The target is an immunity protein from Photorhabdus.

Target sequence: MTDITKLVQYLGETAEALVGNGEIPKGIFKFHFEGDESFNCELEKGITLVFDSESRRLNSIQLILIDIHGDYDEYNGDLPPPFLPSMDKATVRAEYGEPTATKDMIKAPVIGVIGGYDSYINRIKFYPNVEVIFIYDAYYRVRALTFNSI

Starting minibinder sequence: MLDLDFGLPDDQRLKVEIFFIKLEIAQNKSYILEAKGQKKLLKKFKKLIKSVKKAVDGAQRAGKPERLISIVDYFSKKRKLLNVEYNKIFGLNN

The predicted pose of the binder on its target:
Amino acid sequence: MTDITKLVQYLGETAEALVGNGEIPKGIFKFHFEGDESFNCELEKGITLVFDSESRRLNSIQLILIDIHGDYDEYNGDLPPPFLPSMDKATVRAEYGEPTATKDMIKAPVIGVIGGYDSYINRIKFYPNVEVIFIYDAYYRVRALTFNSI
Amino acid sequence: MLDLDFGLPDDQRLKVEIFFIKLEIAQNKSYILEAKGQKKLLKKFKKLIKSVKKAVDGAQRAGKPERLISIVDYFSKKRKLLNVEYNKIFGLNN
Repeated sequence: MTDITKLVQYLGETAEALVGNGEIPKGIFKFHFEGDESFNCELEKGITLVFDSESRRLNSIQLILIDIHGDYDEYNGDLPPPFLPSMDKATVRAEYGEPTATKDMIKAPVIGVIGGYDSYINRIKFYPNVEVIFIYDAYYRVRALTFNSI
Repeated sequence: MLDLDFGLPDDQRLKVEIFFIKLEIAQNKSYILEAKGQKKLLKKFKKLIKSVKKAVDGAQRAGKPERLISIVDYFSKKRKLLNVEYNKIFGLNN
């Protein structure tokens, strides 16, 4: 079982350091397209680690909680404190207040609903100096949970 | 007019909106390809659409809507190449 809180502590480490200390297997990195500003790996089902292409540092950890497109494996492990097993926009805002930044849901041709998100920079008590993003689906359920370096 | 507010400046927003209009045309062409039994090119069109969806979703999950510009730049080129293949099959000029 992957320790999410421990993974968040690796924000800022290089891909090479994480491979060298055994946290990430060698050879699992990929780009979405040539020249992408980031590369990533699927560490386990529903856990994506994203690295900046230039610095090669881990800058985003993404948990896929609800797969709305049928393209991803879902993370089925426990969520770390303070997160709840089933969250939606209303409960997120009730718990954490007005977000630092927010984006509304967008309906895009072909690809469908791109859910909005609420971002909380340095506002989640167990994650100081971390941006926590709650990504929603069309029904305002939290479909992904993201931990970014600031 | 499409309401695609990704938090981009107006000129970049227009570029993204045009891309999605053209992607919708590509999807309609994929329906035509399927109806005509053009399986090889159909697979390429479906792959384009899936790749755009994954890249856009990845940018959204990272909270980085600005990455949409590089996604649009890259996939506009791929879409144009597939459109050329489409036109050749049906005897059309761009």

All structures here are computed, as is every verdict on whether a mutation strengthens, weakens or maintains binding; none is measured.

## Candidate 1

D3S+K54R+R61Y is predicted to be deleterious relative to the starting design. In binder helix 2, Y61 trades arginine's hydrogen bond to target Q62 for one to target R143, while R54 brings a positive charge close to target K30. The binder's K50 and D57 also lose their salt bridges to target D71 and R143, so poorer charge pairing may explain the result. Binder position 3 only grazes the target either way.

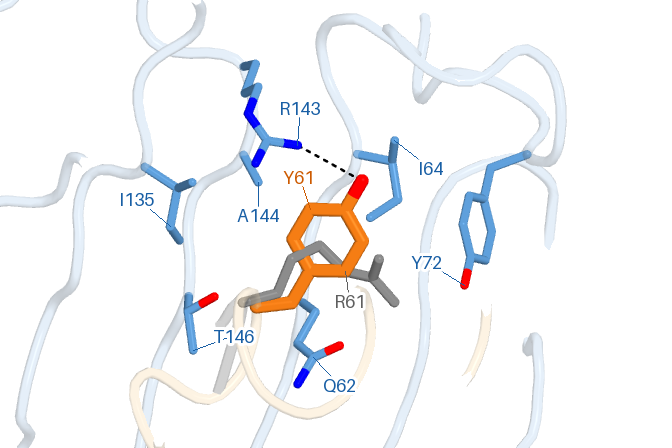
R61Y near target Q62, I64, Y72 and R143, with the old side chain gray, the new one orange and target residues blue. These views use one predicted model apiece and draw its polar contacts as dashes; the text goes by what most predictions agree on, which may be fewer bonds.

## Candidate 2

F20V+G58Y+F75L is also predicted to be deleterious. In binder helix 1, F20 lies against target A108, P109 and I111, whereas the smaller valine reaches only P109. In helix 3, L75 gives up the phenylalanine's contact with target F33. Binder Y58 newly meets target H32 and V50, but this apparently does not make up for removing two aromatic rings from hydrophobic surfaces.

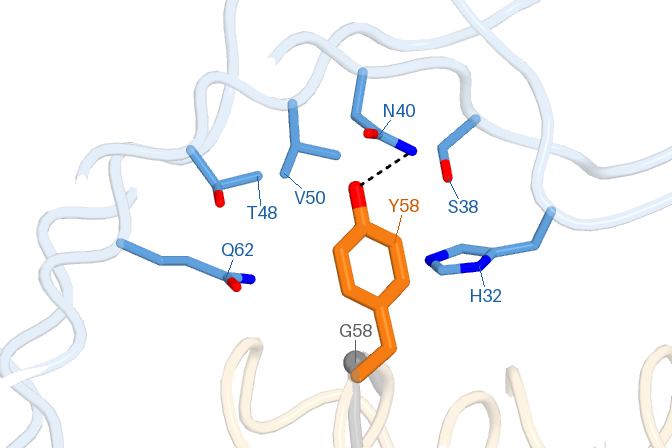
G58Y beside target H32, V50 and Q62.

## Candidate 3

The prediction for K53G+R67Y+I71L is strongly deleterious. The complex cannot be modelled reliably, leaving only the old contacts as a guide: binder K53 rests on target I111, R67 hydrogen-bonds to target S38, and I71 touches target F33. Glycine removes the first of these side chains and may also destabilize helix 2.

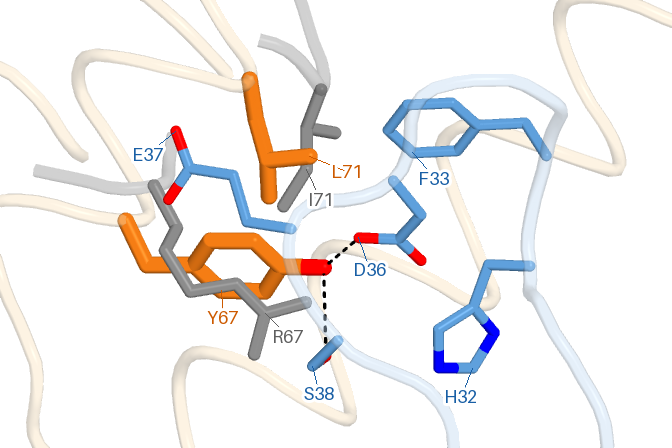
R67Y and I71L, with target F33, E37 and S38.

## Candidate 4

F19M+Q60M+A62Q is predicted to be beneficial and becomes the current lead. Binder Q62 keeps the alanine's backbone hydrogen bond to target N148, and its longer polar side chain adds a hydrogen bond to target N59 and contact with S60. Binder M60 lies against target G115, where the glutamine touched I114, and position 19 makes no lasting contact before or after. Binder D5 also gains a salt bridge to target K103, while binder K50 loses its bridge to target D71. The added hydrogen bond is a plausible contributor, though the mutations are not tested separately.

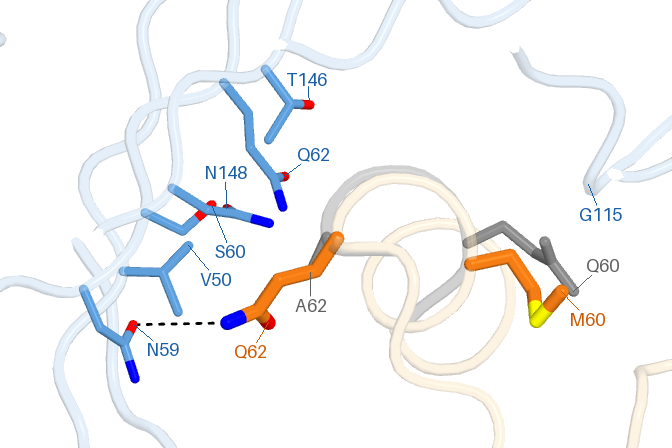
A62Q and Q60M among target N59, S60, G115 and N148.

## Candidate 5

Against the new lead, E24W+R61S+Q62L is predicted to be strongly deleterious. In the lead, binder R61 hydrogen-bonds to target Q62 and Y72 and extends across I64, I135 and A144. Serine keeps only the I135 contact and a backbone bond to target T146. Binder L62 reaches target V50 but cannot hydrogen-bond to N59. These losses in helix 2 probably outweigh the contact that binder W24 makes with target V110.

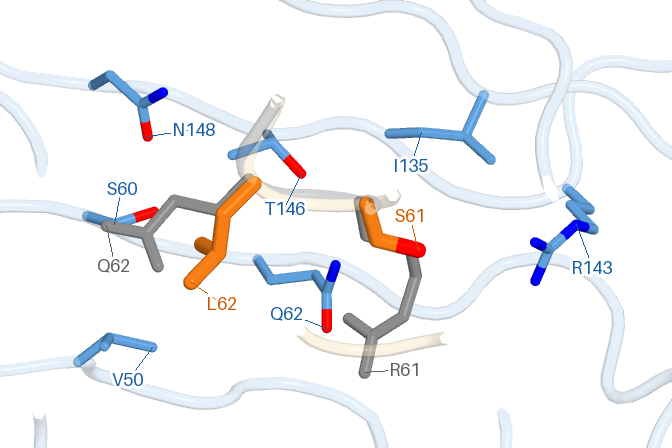
R61S and Q62L facing target V50, Q62, I135 and T146.

## Candidate 6

L4Q+F20Q+G63F is likewise predicted to be strongly deleterious. Binder Q20 merely brushes the hydrophobic patch that phenylalanine covers, and Q4, in the N-terminal loop, moves from target P109 to I106. Binder F63 adds contacts with target A101 and I133, although replacing a loop glycine can strain the backbone. Putting two polar side chains where greasy ones meet target P109 is a likely cost.

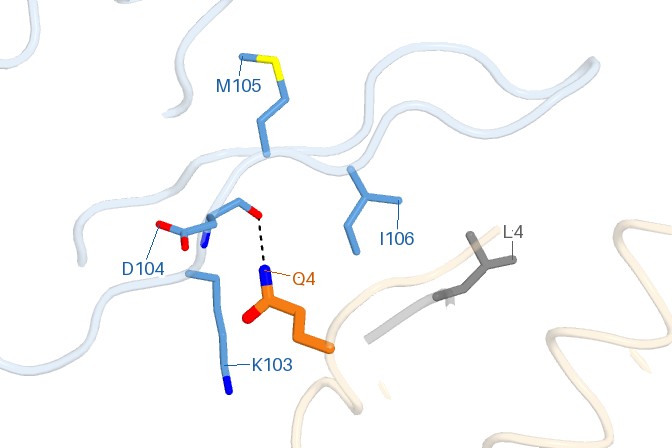
L4Q near target K103 and I106, with the old binder superimposed on the new pose.

## Candidate 7

With D5M+F20V+R61L, the predicted effect is deleterious. Binder M5 loses the aspartate's salt bridge and backbone hydrogen bond to target K103, and V20 again touches only target P109. Binder L61 retains nonpolar contact with target I64 and I135 but cannot form arginine's side-chain hydrogen bonds. Each mutation removes something, so the cause may be shared.

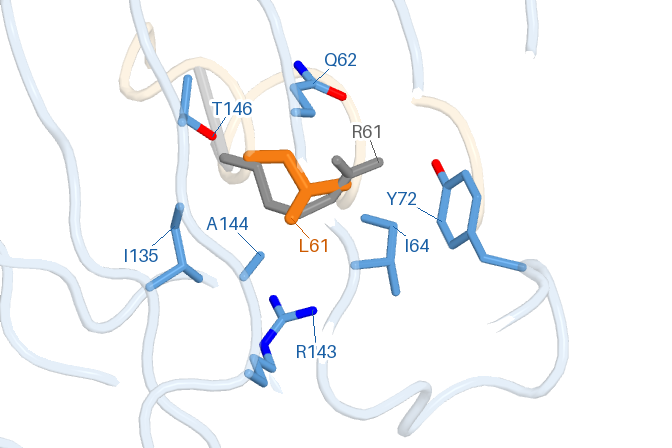
R61L against target I64, Y72 and I135.

## Candidate 8

G7E+Q62H+Y74V is predicted to be deleterious. Binder H62 preserves the contacts with target S60 and N148 but drops the hydrogen bond to N59. Binder V74 still touches target F33, with a smaller surface to offer than tyrosine. Binder E7 hardly reaches target K103, and the neighboring D5 loses its salt bridge there. Several modest losses may add up.

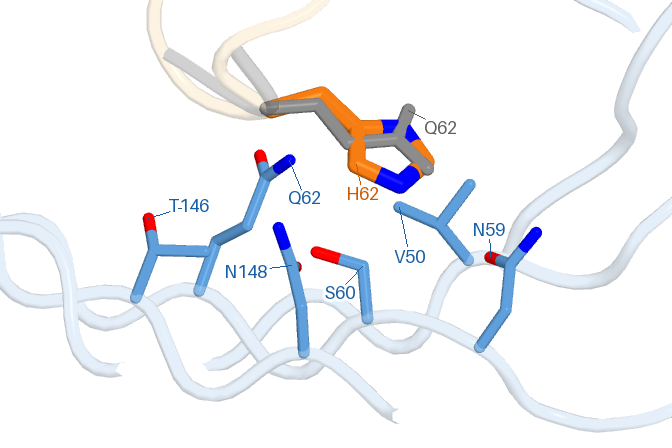
Q62H beside target N59, S60 and N148.

## Candidate 9

For F20N+Q27H+R61E, the prediction is strongly deleterious, and no dependable bound arrangement emerges. The mutations replace binder F20 and Q27, which meet the target's A108–I111 stretch, along with the well-connected R61. A short polar asparagine seems a poor substitute for the ring, and glutamate cannot donate arginine's hydrogen bonds, but these explanations rest on the lead's contacts alone.

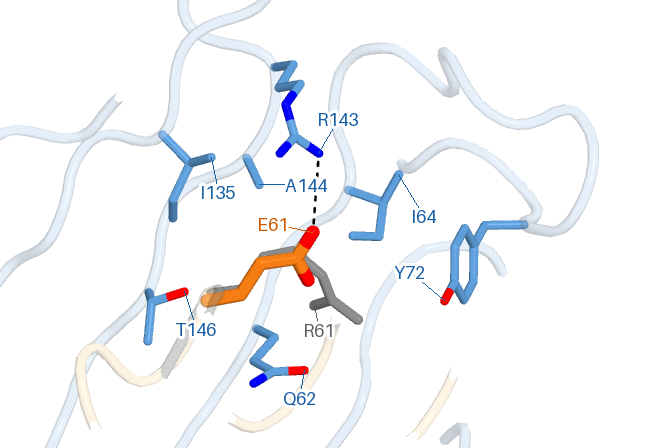
R61E, with target Q62, I64, Y72 and R143.

## Candidate 10

L23F+K53V+G58A is predicted to be neutral, so the lead stays. Binder F23 touches target V110 and I111 just as leucine does. Binder V53 keeps target I111 but gives up V110 and the salt bridge to D71. In helix 2, binder A58 exchanges a backbone hydrogen bond to target Q62 for contact with target H32. Either these changes matter little or their effects cancel.

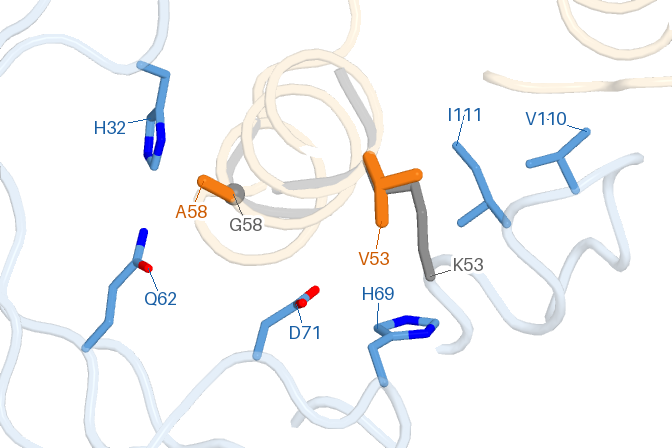
K53V and G58A near target H32, D71 and I111.

## Candidate 11

L23N+Q27Y+K54F is predicted to be strongly deleterious. Binder N23 and Y27 both lose hold of target V110, while F54 stays against target D71 and Y72, without a charge to complement the aspartate. The binder settles in a different position, and its N-terminal loop lets go of target P109 and K103. Replacing hydrophobic L23 with a polar residue may be what dislodges helix 1.

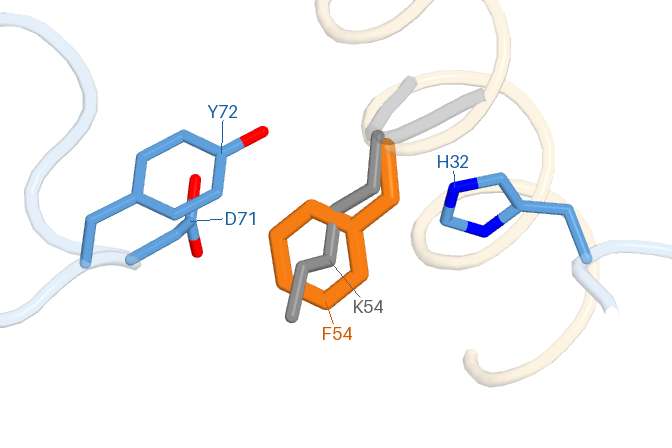
K54F next to target D71 and Y72.

## Candidate 12

A strongly deleterious effect is predicted for F6N+L23Q+R67L. Binder N6 abandons target I106 and I114, Q23 leaves target V110 and I111, and L67 cannot keep arginine's hydrogen bond to target S38. The binder again moves, with its D11 and K15 now meeting the target's I106–P109 stretch. This hydrophobic surface seems to need nonpolar partners to hold the original arrangement.

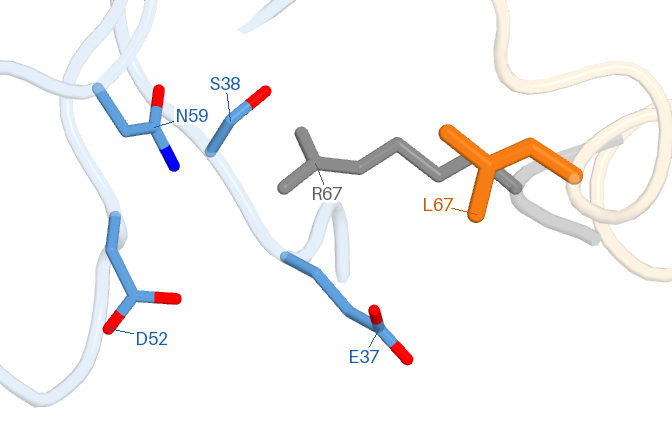
R67L near target E37 and S38.

## Candidate 13

L2F+G58M+R61H is predicted to be deleterious. Binder F2 keeps the contact with target P109, and M58 reaches target H32, N40 and V50. The shorter binder H61 hydrogen-bonds to target R143 but loses Q62, Y72, I64 and A144. As in candidate 2, extra contacts from a large residue at binder position 58 do not offset the apparent losses elsewhere.

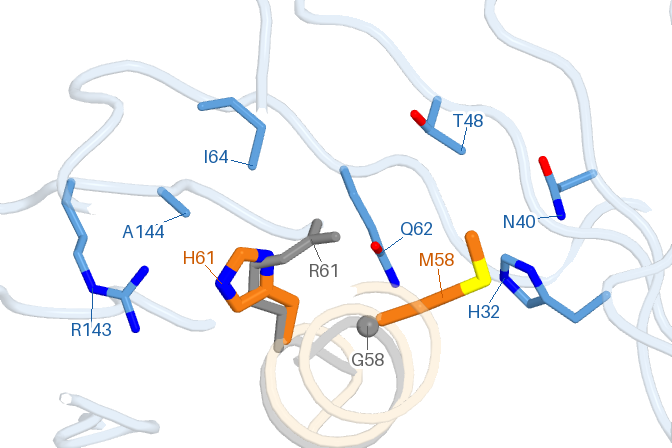
R61H and G58M among target H32, N40, Q62 and R143.

## Candidate 14

Q27S+A55K+Q62F also comes out deleterious in the prediction. Binder S27 still touches target V110, and K55 meets target F33 where alanine met H32. Binder F62 lies on target S60 and N148 without the hydrogen bond to N59. That loss, or a charged lysine beside an aromatic surface, could be responsible.

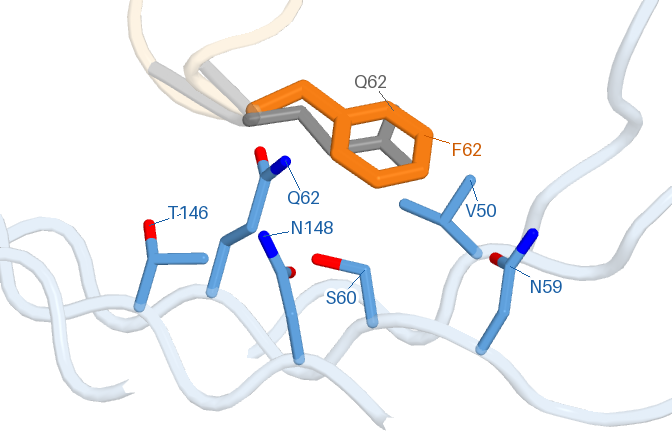
Q62F against target N59, S60 and N148.

## Candidate 15

D5Y+F20D+K50E is predicted to be deleterious. Binder D20 hydrogen-bonds to the backbone of target V110 and I111, but it places a charge on a hydrophobic patch, which probably costs favorable hydration. Binder Y5 trades the salt bridge to target K103 for contact with I106. In helix 2, binder E50 sets a negative charge near target D71, where repulsion is expected.

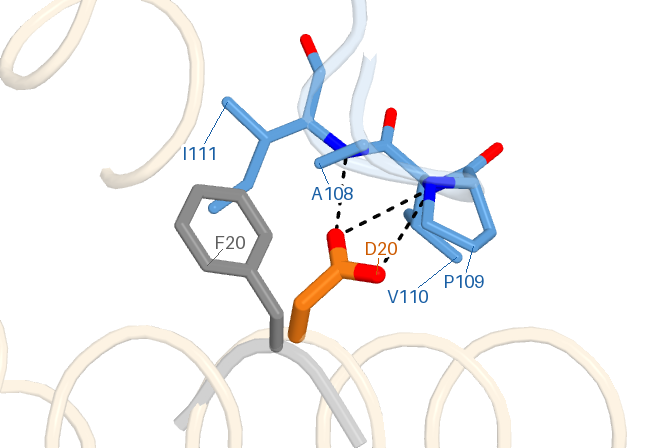
F20D at target A108, P109, V110 and I111.

## Candidate 16

The predicted effect of F6L+M60F+Q62A is neutral, and the lead is unchanged. Binder L6 largely withdraws from target I106 and I114, while F60 spreads across target K103, I114 and G115, perhaps compensating. Binder A62 keeps only the backbone bond to target N148. The hydrogen bond to target N59 is therefore dispensable in this combination, and its loss may not fully explain candidates 5, 8 and 14.

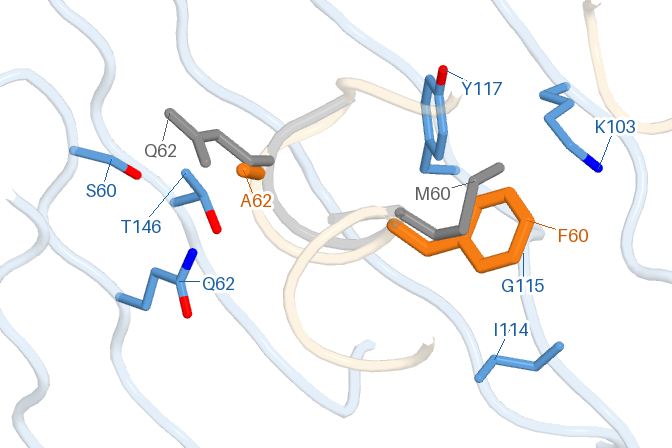
Q62A and M60F with target S60, K103, I114 and G115.

## Candidate 17

G7E+L23F+K50N is predicted to be deleterious. Binder E7 forms a salt bridge to target K103, but binder D5 loses its bonds to that lysine and sits near the like-charged target D104. Binder N50 scarcely reaches target D71. Binder F23 retains target V110 and I111, as in neutral candidate 10, which points tentatively to the other two mutations.

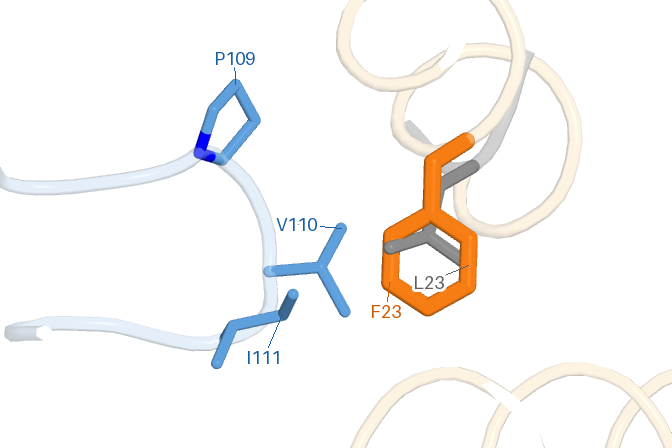
L23F against target V110 and I111.

## Candidate 18

Q27W+S51I+G58A is predicted to be beneficial and becomes the current lead. Binder W27 offers target V110 a broad ring in place of glutamine, and I51 lightly touches target H32 and F33, which serine does not engage. Binder A58 meets target H32 and should favor a helix more than glycine does. Better nonpolar coverage may explain the gain, but the contact changes are small, and G58A also appears in a neutral candidate.

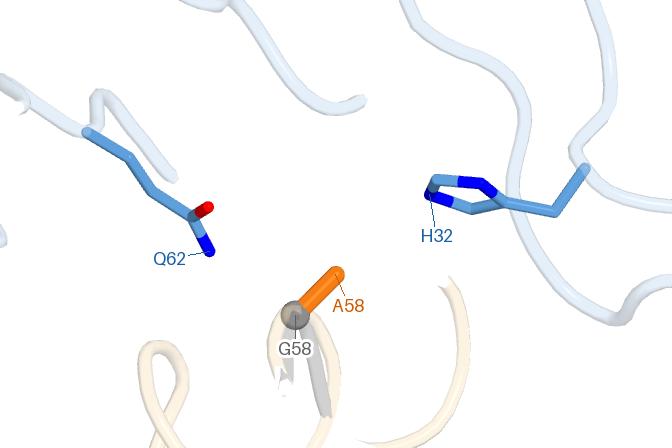
G58A beside target H32 and Q62.

## The best design and what the target favors

Candidate 18 is the best design overall, carrying F19M+Q60M+A62Q and Q27W+S51I+G58A. It is predicted to be far better than the start, with a confidently modelled interface.

Final sequence: MLDLDFGLPDDQRLKVEIMFIKLEIAWNKSYILEAKGQKKLLKKFKKLIKIVKKAVDAAMRQGKPERLISIVDYFSKKRKLLNVEYNKIFGLNN

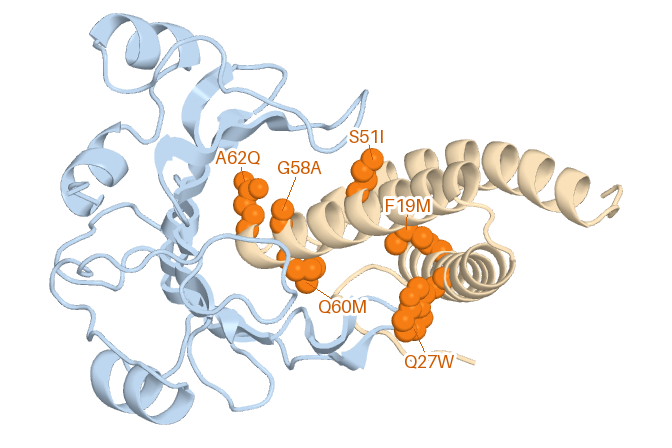
The final complex, with the target pale blue, the binder pale orange and side chains that differ from the start as orange spheres.

Because mutations always come in groups, the preferences at single positions are inferences.

The predictions favor hydrophobic cover for target I106, A108–I111 and I114, supplied by binder L2, L4, F6, F20, L23, W27, V56 and M60. Phenylalanine is favored at position 20, where every smaller or polar replacement belongs to a deleterious candidate. Position 23 suits leucine and can tolerate phenylalanine, and position 60 accepts methionine or phenylalanine. Target H32 and F33 form a second site for nonpolar and aromatic partners, met by binder A55, A58, I71 and Y74.

On the target's strands, the predictions favor arginine at binder position 61, long enough to cross target I64, I135 and A144 while hydrogen-bonding to target Q62 and Y72. All five replacements occur in deleterious candidates. Binder position 62 bonds to target N148 through its backbone and suits glutamine, which also reaches target N59, though alanine can be tolerated. Around these sites, the best design pairs binder D5 with target K103, binder K53 with target D71, and binder D57 with target R143.

The predictions argue against polar residues at binder positions 6, 20 and 23, bulky ones at 58, leucine or aromatic rings at 62, and new negative charge beside target D71.